The target was a DUF1878 domain-containing protein from Bacillus.

Target sequence: MENMELEDRLALIEFRQQLLFENTEFSRFLFETKVTKEQLDRIFDLMDALSEEIREEKLITHSSYEQQIYEIVPAKRGNYHFAESISRILHEGRRWPEVFEHVYGSMEKFKSYLNKK

Starting nanobody binder, numbered sequentially along the chain: EVQLVESGGGLVQPGGSLRLSCTASGMLPGIISMGWYRQAPGNQRELAATISRAGSTNYADSVKGRFTISRDKNTVYLQMNSLKPEDTAVYYCHLEKFRIFDGDIEYWGQGTQVTVSS

Here is the predicted structure of the unmutated complex.
């Protein structure tokens, strides 16, 4: 009962090996924070959903965004740097850039960062 | 896998209008942009218009003011007004999608012929 199925364990190891080989800022972040493939898929689904809400001009607060990330990765609950980093690193790669801009773009600590983009 | 289904091409007189549409289906999370490229005989494929997930548009100079790209969910439309013989080409739906591994991927439609002649 404490053990994964062997196939699930092998898939996790393969995913983590792929992250190491890819060696981008985002893949290293996922590896270091131990995000699983399933959690990553849910994060991408969240990004698509947030993107559509932003297009519909709905307000998304950073606390609301952060709580939704914690629901996906409960081990990181309360770690707002984890949630910020997801959207920021994706923004740096020009992926869902509107999410970071909407959620954090008015914060003074990020204005210099956003002006350089 | 992503599939692109195009419609709306045809024959039209100079000054006329056509509306192209393209619907994406399949593994859709991570779409960066959708749009249209075109290729006239003897030429290389060139950008006509793109729209990002957030709604930002980009147009080739040759179509600005005459073509309008828009998106509703996973369907992209190209409204082509004031058509000229020079717009005669095969128009290809294009989709760019983020992948965590092996770089971003592009998908192309089969193409639809637009012919502008009297």
């Amino acid at each position: 009962m404490e053990n994964m199925e062997l196939e699930d364990r092998l898939a996790l190891i393969e995913f983590r090996q792929q992250l190491l080989f890819e060696n981008t800022e985002f893949s290293r972040f996922l590896f270091e924070t131990k995000v699983t493939k399933e959690q990553l898929d849910r994060i991408f689904d969240l990004m698509d959903a947030l993107s559509e809400e932003i297009r519909e001009e709905k307000l998304i607060t950073h606390s609301s965004y952060e709580q939704q990330i914690y629901e996906i990765v409960p081990a990181k609950r309360g770690n707002y740097h984890f949630a910020e980093s997801i959207s920021r690193i994706l923004h740096e790669g020009r992926r869902w850039p509107e999410v970071f801009e909407h959620v954090y773009g008015s914060m003074e600590k990020f204005k210099s960062y956003l002006n350089k983009k | 896998e992503v599939q692109l289904v195009e419609s709306g091409g045809g024959l039209v007189q100079p000054g006329g209008s056509l509306r192209l549409s393209c619907t994406a289906s399949g593994m859709l999370p991570g779409i960066i942009s959708m749009g249209w490229y075109r290729q006239a005989p003897g030429n290389q494929r060139e950008l006509a218009a793109t729209i990002s997930r957030a709604g930002s548009t980009n147009y080739a100079d040759s179509v600005k003011g005459r073509f309008t790209i828009s998106r509703d969910k996973n369907t992209v439309y190209l409204q082509m007004n004031s058509l000229k013989p020079e717009d005669t080409a095969v128009y290809y739906c294009h989709l760019e999608k983020f992948r965590i591994f092996d770089g971003d991927i592009e998908y192309w439609g089969q193409g639809t012929q637009v012919t502008v002649s009297s």

All structures and binding effects described here came from computation rather than measurement.

The first candidate was G30L+F98M+F101Y. In the binder's CDR1, G30 grazed target D48 and W96. In CDR3, F98 lay against target F44, R95 and W96, and F101 against target F15, Q18, L19 and E22. The candidate ranked lower than the start. It had no reliable pose, so contacts could not explain the loss.

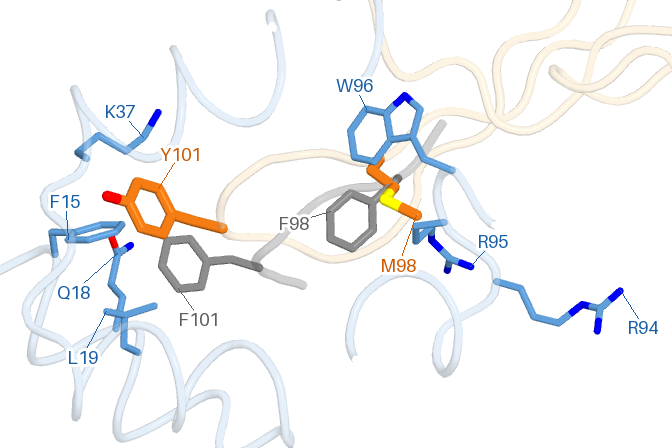
F98M+F101Y overlaid on the earlier pose near target F15, L19, R95 and W96, with old side chains gray, new ones orange and target residues blue. Only one of the repeated predictions is pictured each time, with dashes for its possible hydrogen bonds; the description keeps to bonds found in a majority of the models.

Next came P29S+I32F+I100L+F101Y. In CDR1, P29 brushed target D45 and D48, and I32 rested on target R95. In CDR3, I100 met the hydrophobic target residues F26, L30 and L40, beside F101 on its helical patch. Predicted binding was weaker, again without a dependable pose. Both candidates so far had put a hydroxyl on the binder's F101 ring, but neither had tested it alone.

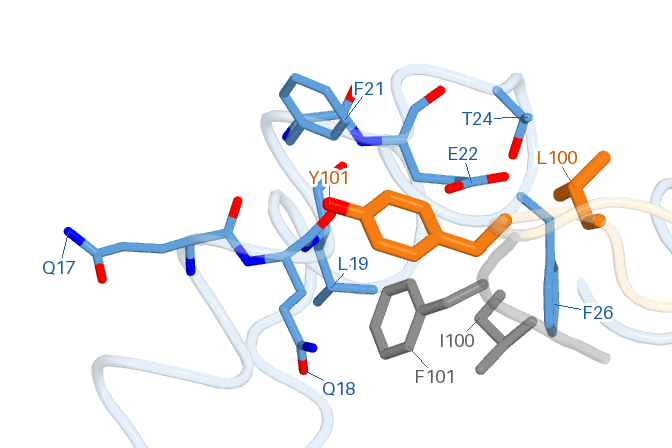
I100L+F101Y overlaid on the earlier pose near target L19, E22 and F26.

D104W replaced a CDR3 aspartate that formed a salt bridge with target R95. The edit was predicted to be harmful. The tryptophan could not be placed with confidence, though losing the charge pair was a plausible cost.

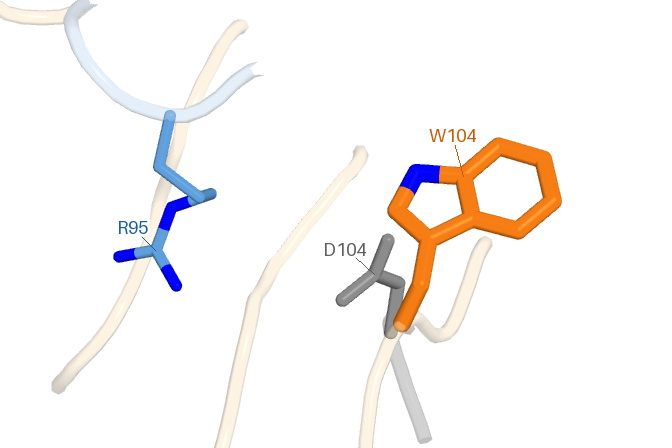
D104W beside target R95.

F98W enlarged the ring that lay against target F44, R95 and W96. This candidate ranked lower too. Tryptophan offers more surface to an aromatic patch, but here it yielded no trustworthy pose, and the reason stayed unclear.

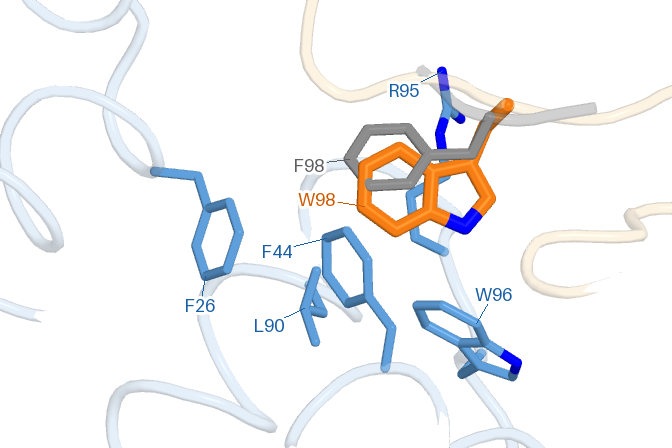
F98W among target F26, F44, L90, R95 and W96.

P29K+R53I+A54E+F101W reached into all three loops. Besides the light contact of P29 and the packing of F101, it altered CDR2, where R53 paired with target D48 and leaned on target S51, and A54 touched target E98. Predicted binding weakened, and the pose was uncertain. Removing a salt bridge and setting an acid beside target E98 could each have hurt.

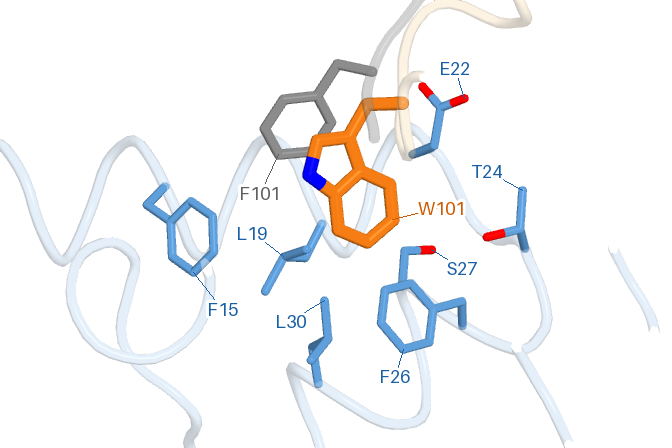
F101W overlaid on the earlier pose near target F15, L19, E22 and F26.

G30S+A54Y+F101W+D104Y changed the glycine near target D48, the alanine on target E98, the ring on target F15 and L19, and the aspartate paired with target R95. The combination was predicted to be harmful, and the start remained the running best. With no reliable pose, the added bulk and the missing charge pair were only suspects.

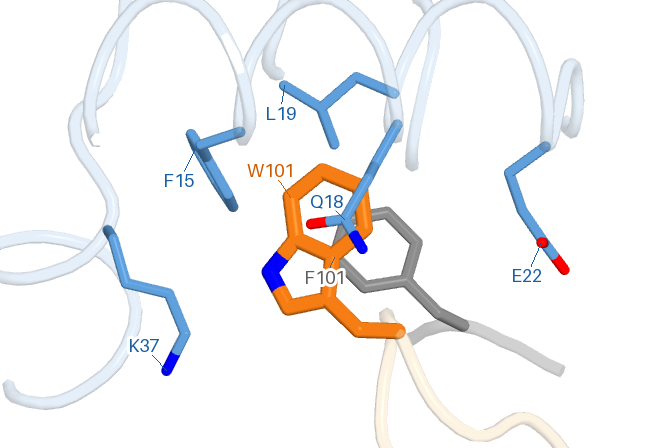
F101W overlaid on the earlier pose near target F15, Q18, L19 and E22.

In P29K+G30R+A54G+F98W, the old P29 and G30 scarcely reached the target's D45, D48 and W96, while A54 touched target E98 and F98 sat on target F44, R95 and W96. This candidate ranked far higher and became the running best. K29 formed a salt bridge with target D45. R30 paired with target D41 and D45, hydrogen-bonded to the backbone of target D41, bonded through its own backbone to target D48, and lay along target F44 and W96. W98 extended its reach to target F26 and L90, while G54 made only glancing contact.

Positive side chains facing an acidic helix probably helped, although no edit could be credited separately. F98W had ranked lower alone, so any benefit from it apparently depended on its companions.

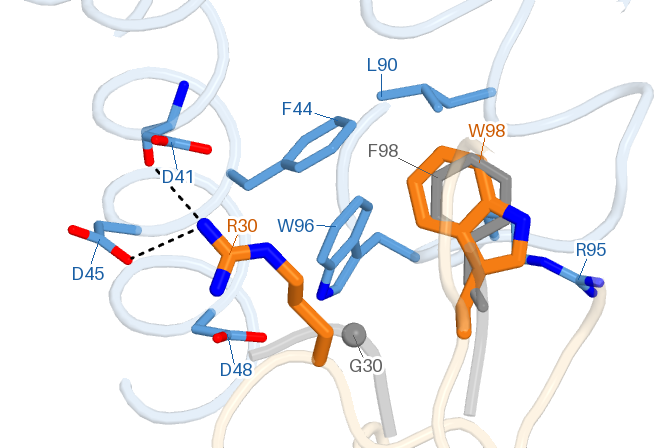
G30R+F98W among target D41, F44, D45, D48, R95 and W96.

With those edits carried forward, K29E+R30V+R53L+I100Y replaced the basic residues paired with target D41, D45 and D48, along with the isoleucine on target F26 and L40. Predicted binding was much weaker, and no convincing pose emerged. Stripping positive charge and presenting a glutamate to the acidic helix was a likely cause.

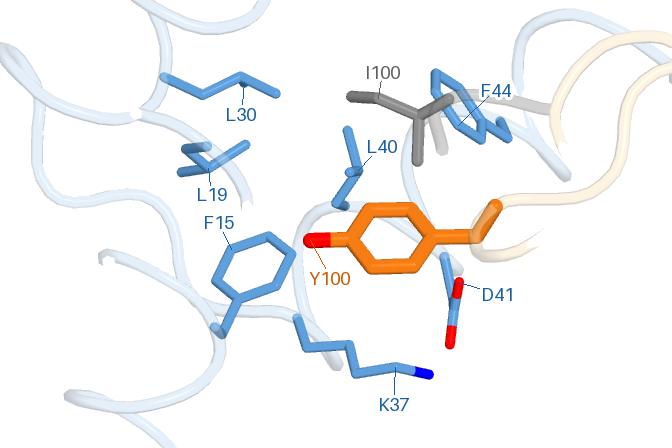
I100Y overlaid on the earlier pose near target L30, L40 and F44.

W98F+F101L+D104S shrank the tryptophan on the target's aromatic patch, the phenylalanine on target F15, Q18, L19 and E22, and the aspartate paired with target R95. It ranked lower. L101 kept the old partners and added a backbone hydrogen bond to target R95, but F98 held only target R95 and W96, and S104 had no steady partner. The binder's R30 also lost its salt bridges, suggesting that CDR3 influenced how CDR1 sat.

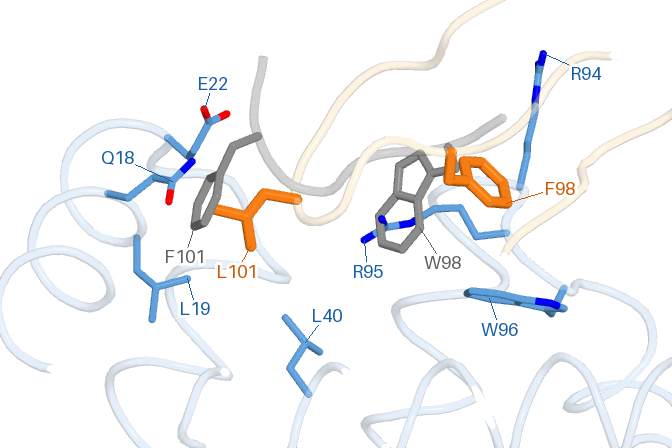
W98F+F101L near target L19, E22, R95 and W96.

I32E+R53E+I100T+F101I altered the residues on target R95, on target D48 and S51, on target F26 and L40, and on the patch around target L19, respectively. The set was predicted to be very harmful and left the pose unresolved. A glutamate facing target D48 and smaller hydrophobic contacts in CDR3 might both have contributed.

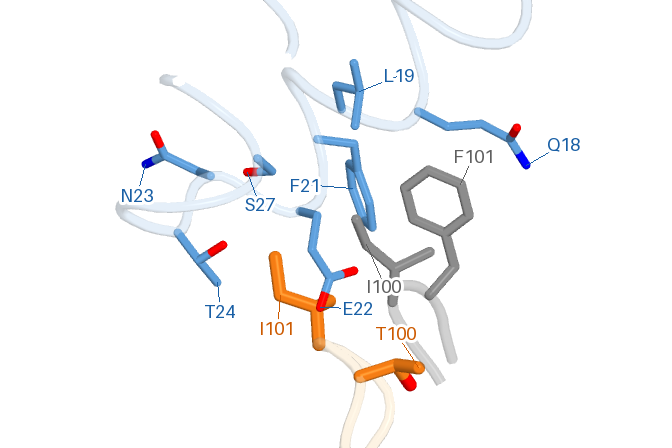
I100T+F101I overlaid on the earlier pose near target L19, E22 and S27.

R53S removed the CDR2 arginine that packed against target D48 and S51 and formed a salt bridge with that aspartate. Predicted binding was stronger, making this the running best. S53 made backbone hydrogen bonds to target S51 and R55 and also hydrogen-bonded to target E98. The binder's R30 took over the salt bridge to target D48, although framework R71 lost its own to target E52. A small polar residue probably let the loop settle closer, with the acid still served by another arginine.

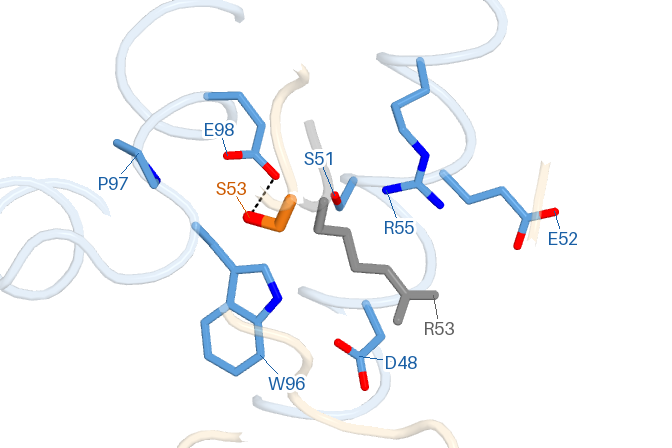
R53S near target D48, S51, R55 and E98.

D104W was then tried in this background, where the aspartate still paired with target R95. It ranked lower than the running best. W104 found no steady contact, and the binder's R30 lost its links to target D41, D45 and D48 and came near the like-charged target R95. The ring apparently offered too little here in exchange for the salt bridge.

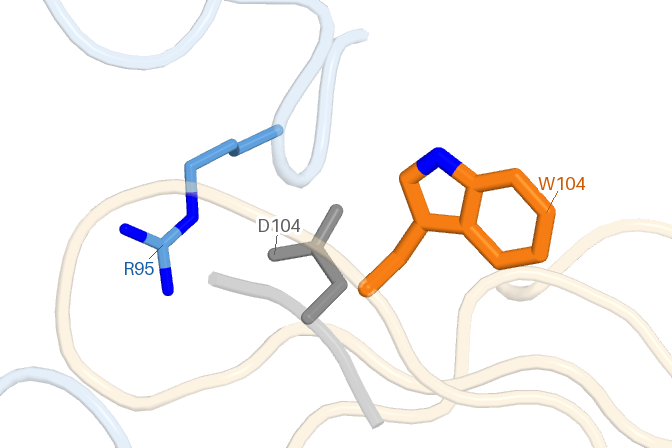
D104W near target R95.

S53F+G54S+I100T changed the serine bonded to target S51, R55 and E98, the glycine whose backbone now bonded to target E98, and the isoleucine on target F26 and L40. Predicted binding was weaker. F53 and S54 merely rested on target S51 and E98, respectively, and T100 touched only target F44. Trading the CDR2 hydrogen bonds for simple packing likely cost something, as might the lost contact with target F26.

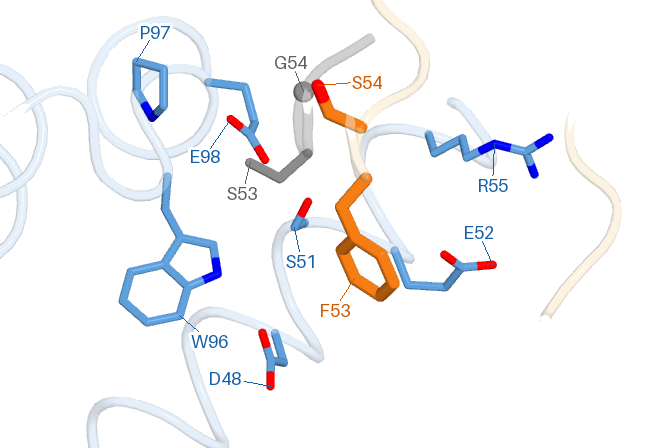
S53F+G54S near target S51, R55 and E98.

K29P+W98F+I100Y restored two starting residues, replacing the lysine paired with target D45 and the tryptophan on the aromatic patch, and put tyrosine where isoleucine met target F26 and L40. The candidate ranked far lower and lacked a credible pose. Tyrosine at binder position 100 had now appeared in two large losses, though never alone.

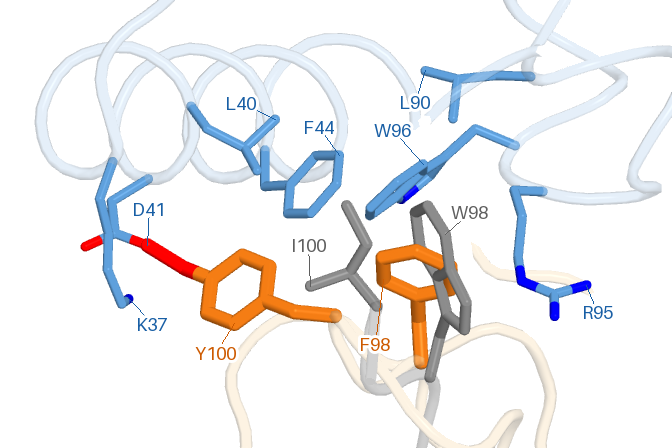
W98F+I100Y near target L40, F44, R95 and W96.

K29Q+R30G+I31L+G54E replaced the CDR1 residues paired with target D45 and D48, the neighboring I31 that skimmed target D48, and the glycine bonded to target E98. These edits were predicted to be very harmful. No pose was dependable, but the binder had lost positive charge and gained an acid opposite acidic surfaces, which plausibly explained the drop.

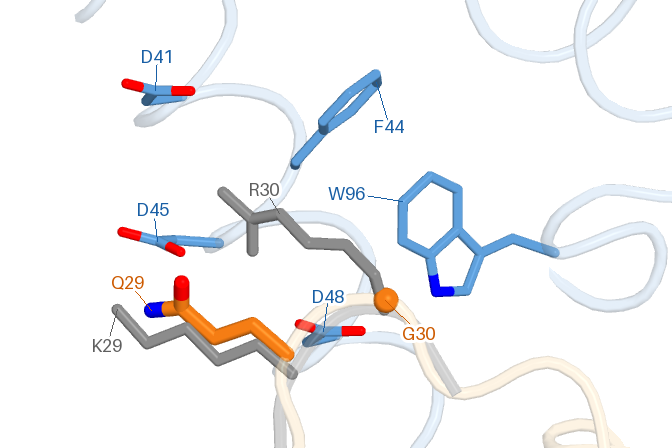
K29Q+R30G overlaid on the earlier pose near target D41, D45 and D48.

R30Y+F101V+D102Y changed the arginine spanning target D41 to D48, the ring on target F15 and L19, and a CDR3 aspartate that hardly reached target E22. Predicted binding was far weaker, with the pose in doubt. Tyrosine could in principle pack against target F44 and W96, but it could not supply the arginine's salt bridges.

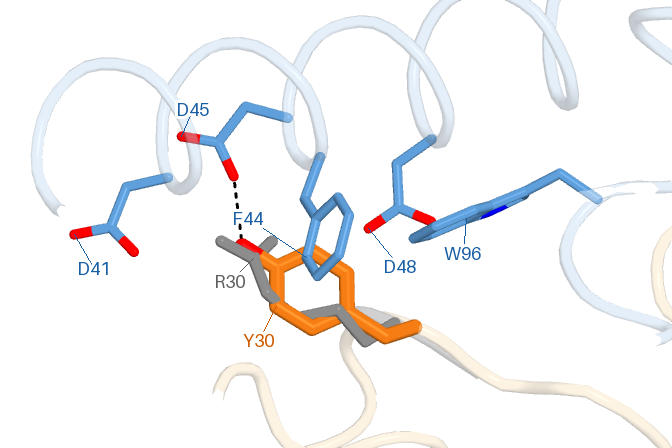
R30Y near target D41, F44, D45, D48 and W96.

I100M+D102E+D104W was confined to CDR3, where I100 lay on target F26 and L40, D102 brushed target E22, and D104 paired with target R95. It ranked higher and became the running best. M100 packed against target F26, S27 and F44, E102 had no steady partner, and W104 now lay against target R94 and R95. In CDR2, S52 and S56 gained hydrogen bonds to target E98, while S53 lost its bonds to target S51 and E98.

A tryptophan face suits arginine side chains, yet D104W alone had twice ranked lower. The flexible methionine or the longer acid may have let the loop shift to accommodate it, but their effects were not separated.

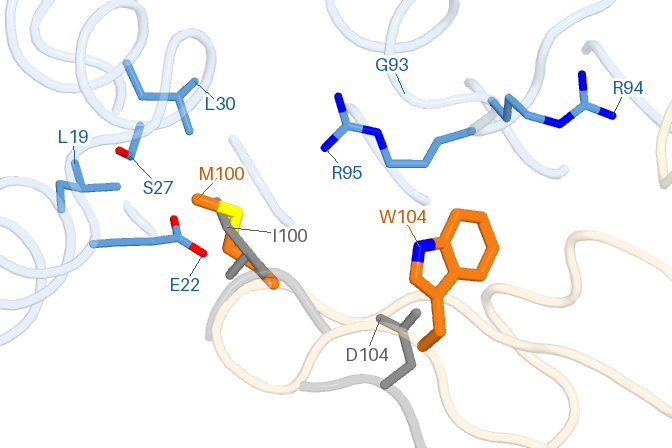
I100M+D104W near target S27, L30, R94 and R95.

G54A added just a methyl group to the CDR2 glycine whose backbone bonded to target E98. The candidate ranked far lower. A54 still touched that glutamate, but its hydrogen bond vanished, as did those from the binder's S52 and S56. The loop probably needed glycine's small size or backbone freedom to wrap around the acid, consistent with every other replacement here appearing in a lower-ranked candidate.

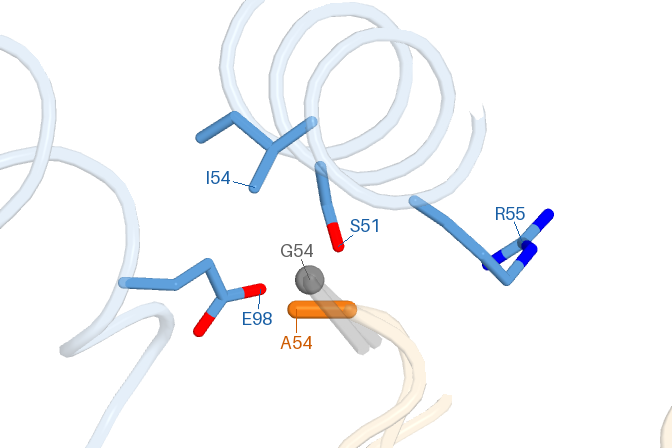
G54A near target S51, R55 and E98.

I31F+G54F+S56E+W98F replaced the isoleucine grazing target D48 and W96, the glycine and serine bonded to target E98, and the tryptophan on target F26, F44, R95 and W96. Predicted binding was much weaker. E56 gained a salt bridge to target R94 and F54 packed on target P97 and E98, but the hydrogen bonds to that glutamate were gone. F31 had no steady partner, and F98 kept only target F44 and R95. The new contacts seemingly could not repay those losses.

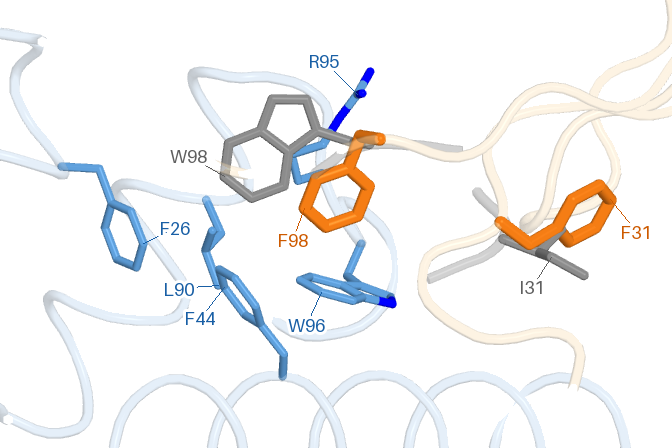
I31F+W98F, with target F26, F44, R95 and W96 drawn.

The best design overall carried P29K+G30R+R53S+A54G+F98W+I100M+D102E+D104W. It ranked far higher than the start, and its interface was predicted with confidence.

Final binder sequence: EVQLVESGGGLVQPGGSLRLSCTASGMLKRIISMGWYRQAPGNQRELAATISSGGSTNYADSVKGRFTISRDKNTVYLQMNSLKPEDTAVYYCHLEKWRMFEGWIEYWGQGTQVTVSS

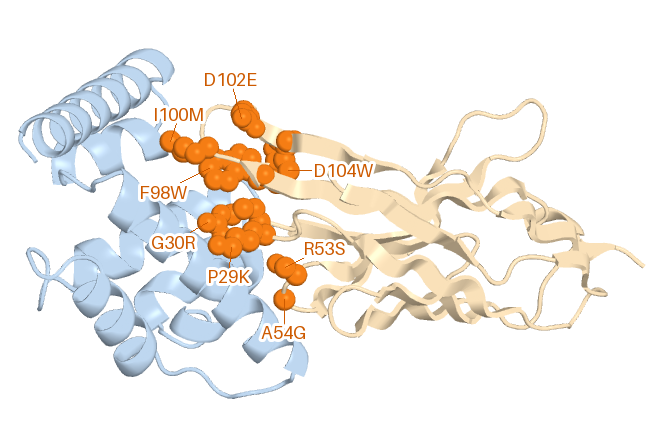
The final complex, with the target pale blue, the binder pale orange and side chains that differ from the start as orange spheres.

For this target, the predictions favored positive charge in CDR1, with K29 and especially the well-connected R30 facing the helix that bears target D41, D45 and D48. In CDR2 they favored small residues, S52, S53, G54 and S56, hydrogen-bonding to target E98 and R55. The clearest single-edit evidence was for serine over arginine at binder position 53 and glycine over alanine at 54.

In CDR3 they favored hydrophobic coverage: W98 on target F26, F44, R95 and W96, M100 on target F26 and F44, and the original F101 on target F15 and L19. W104 on target R94 and R95 was favored only alongside I100M+D102E; otherwise the aspartate ranked higher. The predictions argued against removing the CDR1 charges, placing acids opposite the target's acids, shrinking W98 once R30 was present, or adding any side chain at binder position 54.